# Interface mutations in a minibinder against a Pseudomonas antidote protein

The target is a putative addiction module antidote protein from Pseudomonas.

Target sequence: MHYPRLVESDSRISDKDFAALLESGLIANDPSVLVAALGTIARDRGMSRLARETGISRATLYRAFSKDGDPNLSIVLKVATALGIKVKITVATIPRNGHGSGM

Starting binder sequence: SDEAEALLPAVASPKRMRLLAEASGRADFERVLRRAAAVVLSPPGPVEVTVTRVIETAGGETATGTTTAEVTPEELRRRIRRARRRRQ

Here is the predicted structure of the unmutated complex.
């Protein structure tokens, strides 16, 4: 088939654009930006599918990820898992020369 | 642990870090914060602590966020004492 399915492709957020949206949420010092990013991709991927996968009703998902929504952590984690994201955290430490000779 | 709880406010919003801690595994998150706290408590002066969060999408793309804070041993010890009093 030579005909591209542009309607489906044009309406969906690419994985690269999804990563960029998540990155803006990680940079912001407001967790609501990260939650909004998750909500945007959840709506794009399909709330009906996510409801089936998470066991959370569609009505609850739409309300939780609305502009004024404040989803609890359980909802956020279940949706993130269903979207297939993985999170890794690393911590690095570097002593500063505040007291020593500066060697 | 008291050390991890004491360090957390210096390096990130507590709500954001709790979201990421649960997503990455609570034991692993607590372990890395304990190690960072031990380094802060060892030097005589301030320590720059950098927390890097990486979210990998299902398609293999990555999103990265980094928070850097300077933490002094005195400040961390004070916070540890406060955390221990809450647990009495």
């Amino acid at each position: 088939m030579h005909y591209p399915r542009l309607v489906e492709s044009d309406s969906r957020i690419s994985d690269k654009d999804f990563a960029a949206l998540l990155e803006s949420g990680l940079i912001a010092n407001d967790p609501s930006v990260l939650v909004a990013a998750l909500g945007t991709i959840a709506r794009d991927r399909g709330m009906s599918r996510l409801a089936r996968e998470t066991g959370i009703s569609r009505a609850t998902l739409y309300r939780a990820f609305s502009k004024d929504g404040d989803p609890n952590l359980s909802i956020v984690l279940k949706v993130a898992t269903a979207l297939g994201i993985k999170v890794k955290i690393t911590v690095a430490t570097i002593p500063r020369n505040g007291h020593g000779s500066g060697m | 642990s008291d050390e991890a709880e004491a360090l957390l406010p210096a390096v990130a919003s507590p709500k954001r870090m709790r979201l990421l801690a649960e997503a990455s595994g609570r034991a692993d998150f607590e372990r890395v914060l304990r190690r960072a706290a031990a380094v802060v408590l060892s030097p005589p002066g301030p320590v720059e602590v950098t927390v890097t969060r990486v979210i990998e999408t299902a398609g293999g793309e990555t999103a990265t966020g980094t928070t850097t804070a300077e933490v002094t041993p005195e400040e961390l010890r004070r916070r540890i004492r406060r955390a221990r009093r809450r647990r009495q």

All structures and outcomes described here are computational predictions, and none has been tested experimentally.

## Gly60Lys

The sequence containing Gly60Lys is predicted to bind far more loosely than the starting design, which remains the incumbent. Gly60, in the binder's second strand, only grazes target Asp15. The mutant cannot be placed reliably, so its contacts offer no explanation, although glycine may allow a backbone turn that lysine disfavors.

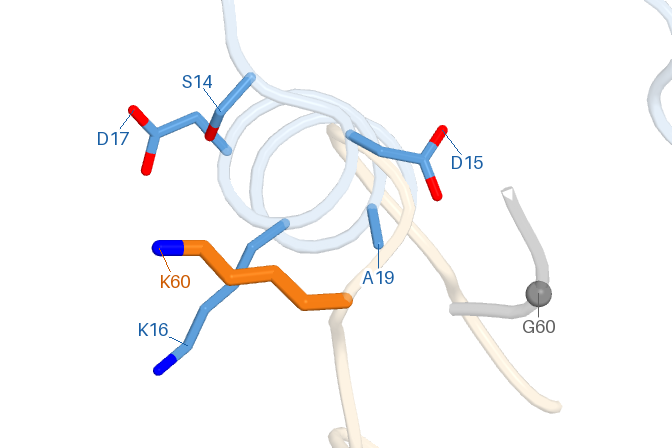
Gly60Lys laid onto the incumbent's pose, with the old side chain gray, the new one orange and target residues, including Asp15 and Lys16, blue. Here and below, any dashes link polar atoms that lie close in one sampled model; the text follows the consensus of the predictions, so the two can differ.

## Ala23Ile + Val47Thr

The predicted verdict on Ala23Ile + Val47Thr is greatly improved binding, and this mutant becomes the incumbent. In the binder's second helix, Ile23 keeps alanine's contact with target Val87 and also reaches Ala80, plausibly filling hydrophobic space. In the first strand, Thr47 lies against target Thr93 and Pro95, as valine does. Binder Met17 also gains contact with target Ile89. Neither mutation can be credited separately.

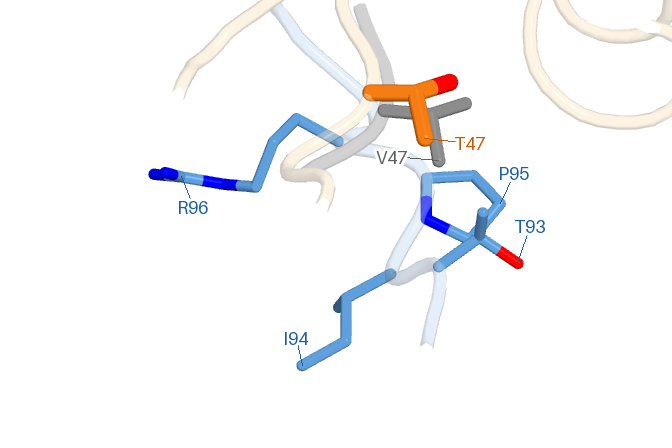
Val47Thr beside target Thr93 through Arg96.

## Glu48Tyr + Ala58Ser

In the model, Glu48Tyr + Ala58Ser seems to hurt binding severely. Binder Tyr48 retains the backbone hydrogen bond to target Ile94 and leans on Arg96, but lacks a negative charge to complement that arginine. In the binder's loop, Ser58 loosens alanine's contact with target Gly84. Binder Val39 and Thr47 also lose target Pro95. Either mutation could be responsible.

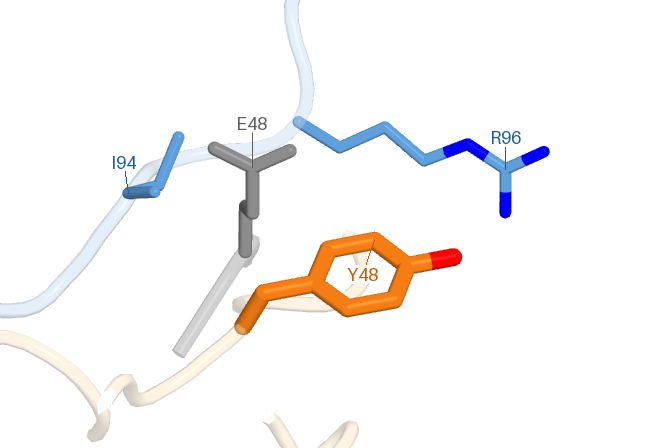
Glu48Tyr with target Ile94 and Arg96.

## Val49Trp

The sequence containing Val49Trp is expected to bind much more loosely. Val49, in the binder's first strand, has only marginal contact with target Val91, Ala92 and Thr93. The mutant yields no dependable complex; the bulky indole may disturb the strand that pairs with the target.

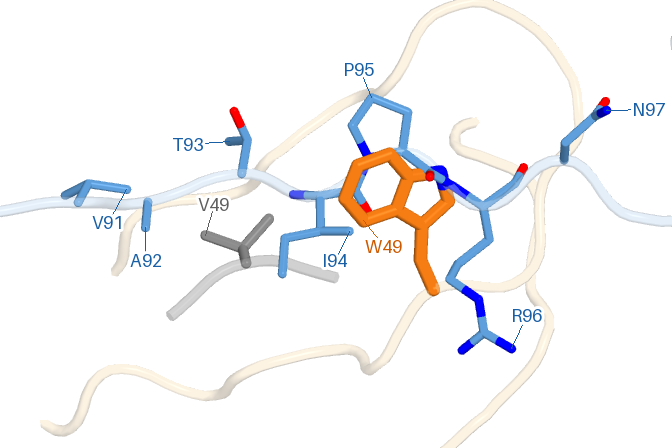
Val49Trp laid onto the incumbent's pose, alongside target Val91 through Asn97.

## Val32Gln

The computed verdict on Val32Gln is improved binding, and the mutation is carried forward. Valine, in the binder's third helix, rests against target Val91. Glutamine preserves that contact and adds hydrogen bonds to the backbone of target Ile89 and Val91, probably satisfying polar groups along the strand's edge. Binder Phe29 and Leu33 also close in on target Val91.

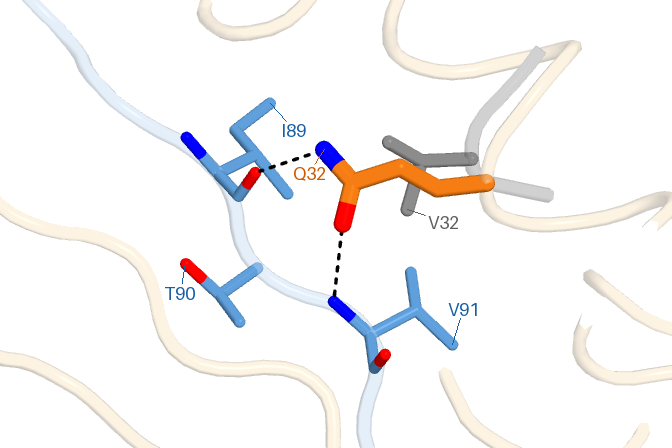
Val32Gln with target Ile89, Thr90 and Val91.

## Glu61Val

Glu61Val seems to hurt predicted binding badly. Glu61, in the binder's second strand, sits near the like charge of target Asp15, yet hydrogen-bonds to it through the backbone and touches Lys16. Valine contacts target Asp15 and Ala19 without that bond, and binder Thr57 loses its own bond to Asp15. These losses may outweigh any relief of repulsion.

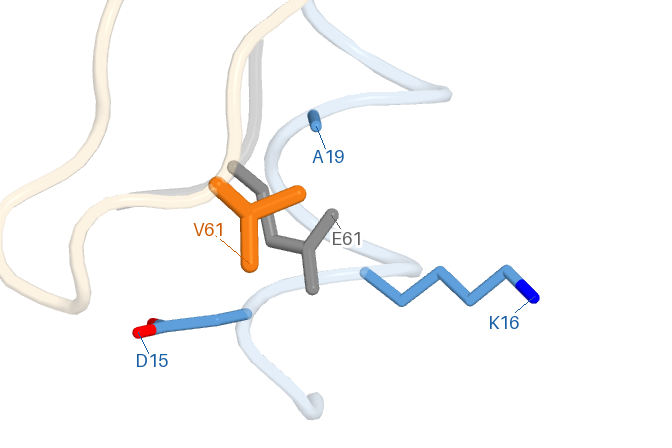
Glu61Val near target Asp15, Lys16 and Ala19.

## Gln32Ile + Ile55Trp

The sequence containing Gln32Ile + Ile55Trp is predicted to bind far more loosely, and no reliable arrangement emerges. Isoleucine cannot form the side-chain hydrogen bonds of binder Gln32, while tryptophan may be too large for the place where first-strand Ile55 meets target Leu22 and Leu26. Their effects cannot be separated.

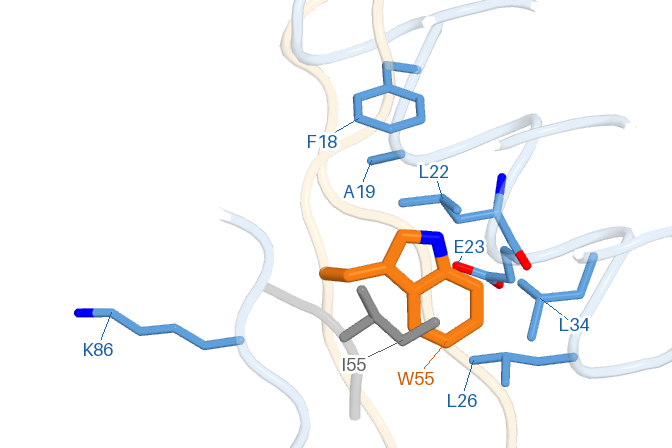
Ile55Trp laid onto the incumbent's pose, near target Phe18, Leu22 and Leu26.

## Gln32Glu

The modelled verdict on Gln32Glu is unchanged binding, so the incumbent keeps glutamine. Glutamate gives up the bond to target Ile89 but still touches Val91 and hydrogen-bonds to its backbone. A polar group reaching target Val91 may therefore be sufficient.

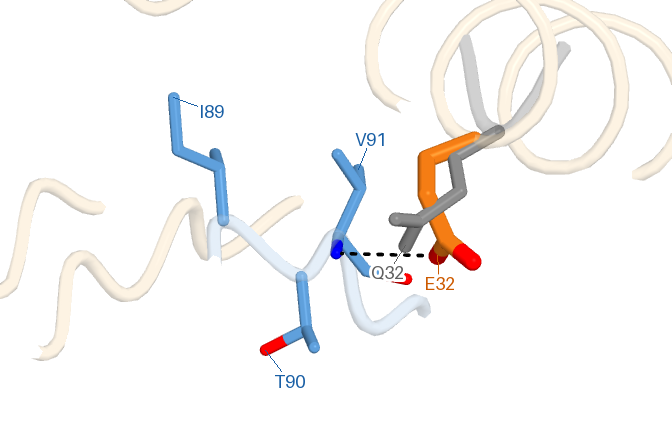
Gln32Glu beside target Ile89, Thr90 and Val91.

## Met17Arg

Met17Arg seems to hurt computed binding greatly. Met17, in the binder's second helix, lies against target Ile89, whereas arginine finds no lasting partner. Binder Leu19 also loses target Val76, and binder Leu20 loses target Leu26 and Leu34, suggesting that the charge unsettles a wider hydrophobic patch.

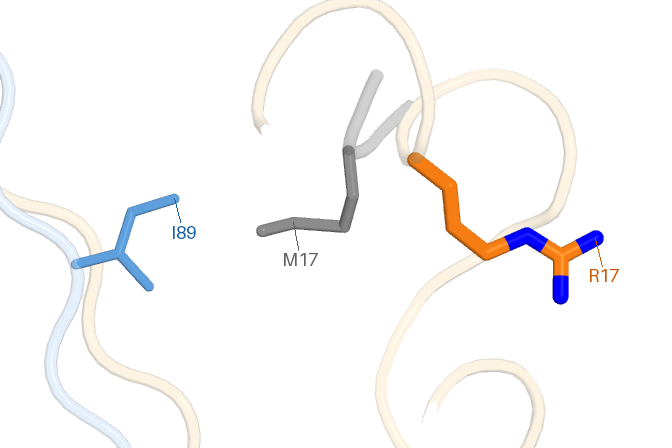
Met17Arg with target Ile89.

## Gly59Tyr

The sequence containing Gly59Tyr is expected to bind much more loosely. The backbone of Gly59, in the binder's loop, hydrogen-bonds to target Asp15. Tyrosine merely rests against that aspartate, and the backbone bond from binder Glu61 disappears too. The loop probably needs glycine to present its backbone to the carboxylate.

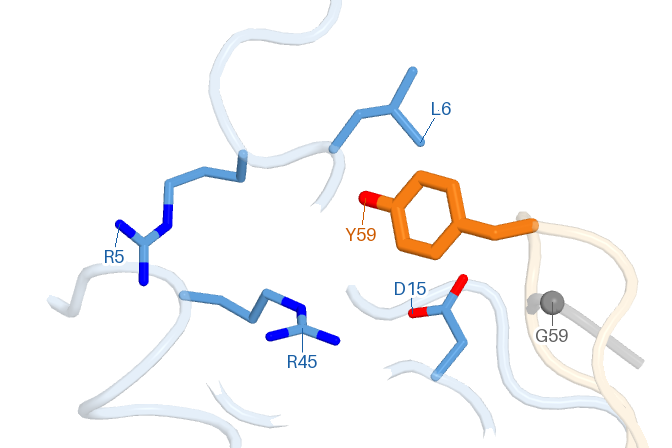
Gly59Tyr among target Arg5, Leu6, Asp15 and Arg45.

## Leu19Ile + Ser24Trp

The predicted verdict on Leu19Ile + Ser24Trp is reduced binding. In the binder's second helix, Trp24 keeps serine's contacts with target Val87 and Ile89, adds Lys88 and hydrogen-bonds to the Val87 backbone. Binder Ile19, however, largely withdraws from target Leu73 and Val76, and binder Glu48 loses a salt bridge to target Arg96. The lost packing may matter most, but neither mutation is isolated.

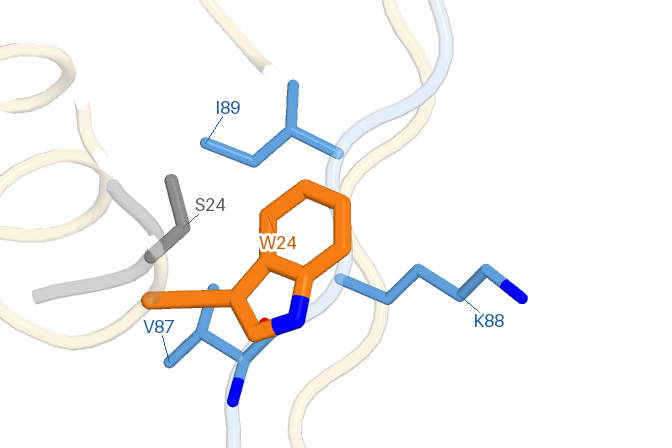
Ser24Trp with target Val87, Lys88 and Ile89.

## Arg53Asn

Arg53Asn seems to help predicted binding, and this mutant becomes the incumbent. Arg53, in the binder's first strand, only brushes target Leu26 and Lys88, whereas the shorter, neutral asparagine settles against Leu26. Binder Arg16 gains contact with the same leucine and a hydrogen bond to the backbone of target Gly25, which suggests a closer local fit.

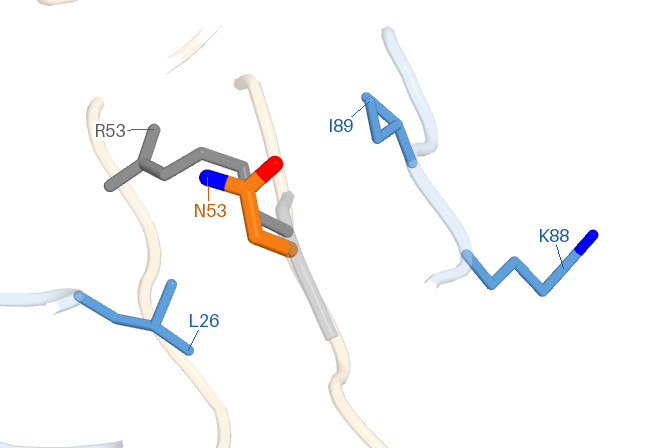
Arg53Asn near target Leu26, Lys88 and Ile89.

## Thr64Lys

The sequence containing Thr64Lys is predicted to bind about as tightly as the incumbent and is not retained. Both residues, in the binder's second strand, hydrogen-bond to target Glu23 through their backbone, which may explain why the side chain matters little.

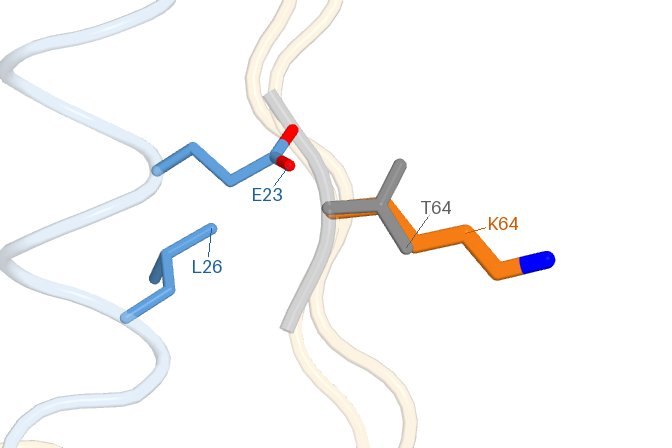
Thr64Lys with target Glu23 and Leu26.

## Ser13Asn + Lys15Arg

The computed verdict on Ser13Asn + Lys15Arg is unchanged binding, and the incumbent stands. In a binder loop, Asn13 meets target Pro31 more fully than serine does. Binder Arg15 keeps lysine's contact with that proline and adds a salt bridge to target Asp70. Binder Ser24 loses a hydrogen bond to target Val87, possibly offsetting these gains.

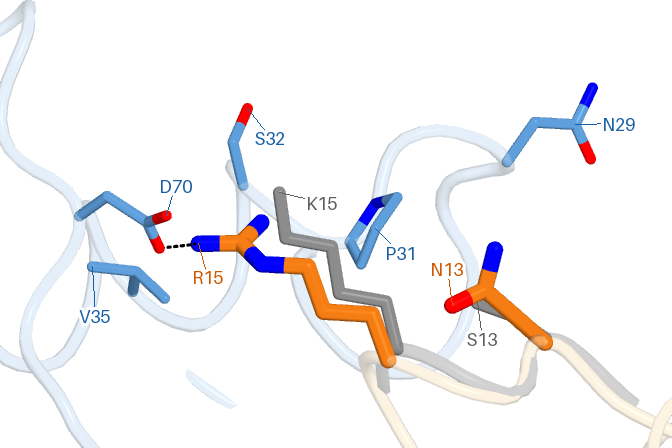
Ser13Asn + Lys15Arg near target Asn29, Pro31 and Asp70.

## Leu19Asn

In the model, Leu19Asn seems to hurt binding. Binder Leu19 covers Leu73 and Val76 on a target helix, while asparagine reaches only Leu73. A polar amide probably suits this hydrophobic surface poorly, and the result agrees with the weakened packing in the mutant containing Leu19Ile.

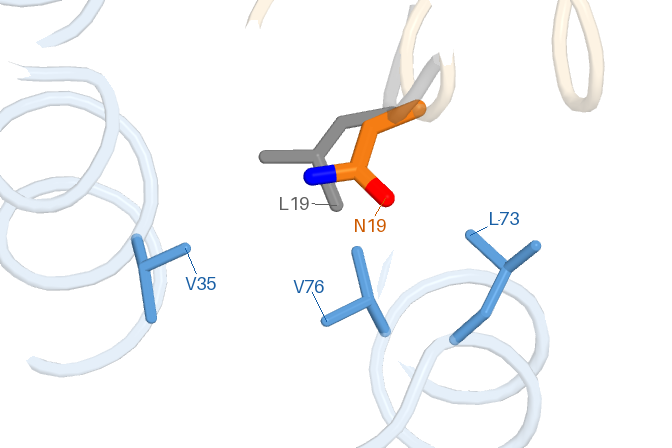
Leu19Asn with target Val35, Leu73 and Val76.

## Met17Tyr

The sequence containing Met17Tyr is expected to bind more loosely. Tyrosine preserves methionine's contact with target Ile89, so that contact does not explain the result. Binder Arg16 changes hydrogen-bond partners and binder Ile55 loses target Ile85, perhaps because the rigid ring fits less easily than flexible methionine.

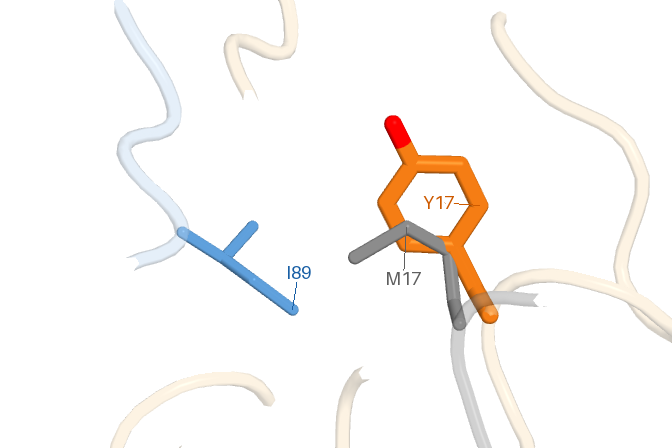
Met17Tyr beside target Ile89.

## The final design and what the target favors

The best design carries Ala23Ile + Val32Gln + Val47Thr + Arg53Asn. It has a confidently modelled interface and is predicted to bind far better than the starting design.

Final binder sequence: SDEAEALLPAVASPKRMRLLAEISGRADFERQLRRAAAVVLSPPGPTEVTVTNVIETAGGETATGTTTAEVTPEELRRRIRRARRRRQ

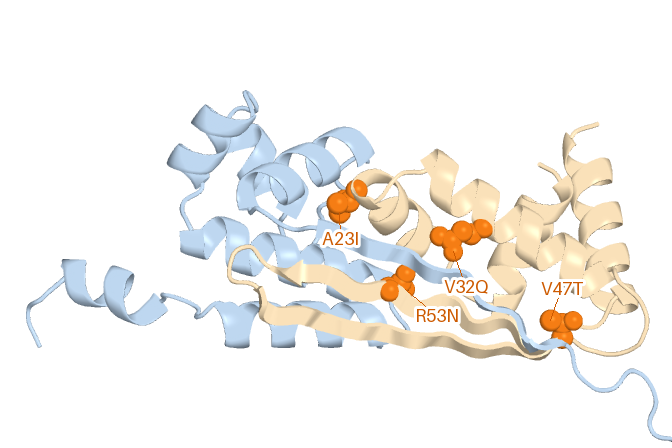
The whole final complex, with the target pale blue, the binder pale orange and side chains that differ from the start as orange spheres.

The predictions favor a binder whose first strand pairs with the target strand from Lys86 to Ile94, using the backbone of binder positions 48, 50, 52, 54 and 56. Hydrophobic side chains surround this pairing: binder Met17 meets target Ile89, binder Leu19 meets target Leu73 and Val76, and binder Leu20 and Ile55 meet target Leu26 and Val87. Binder Ile23 extends this surface, although its benefit is seen only together with Thr47.

Polar residues are favored at particular sites: glutamine or glutamate at binder position 32 to reach the backbone of target Val91, and asparagine over arginine at position 53. The binder's turn from Thr57 to Glu61 fares best with its glycines and its hydrogen bonds to target Asp15 intact, while binder positions 13, 15 and 64 tolerate the polar replacements tried.

The predictions disfavor arginine or tyrosine at binder position 17, asparagine at 19, tryptophan at 49 and possibly 55, and changes that disturb the turn beside target Asp15.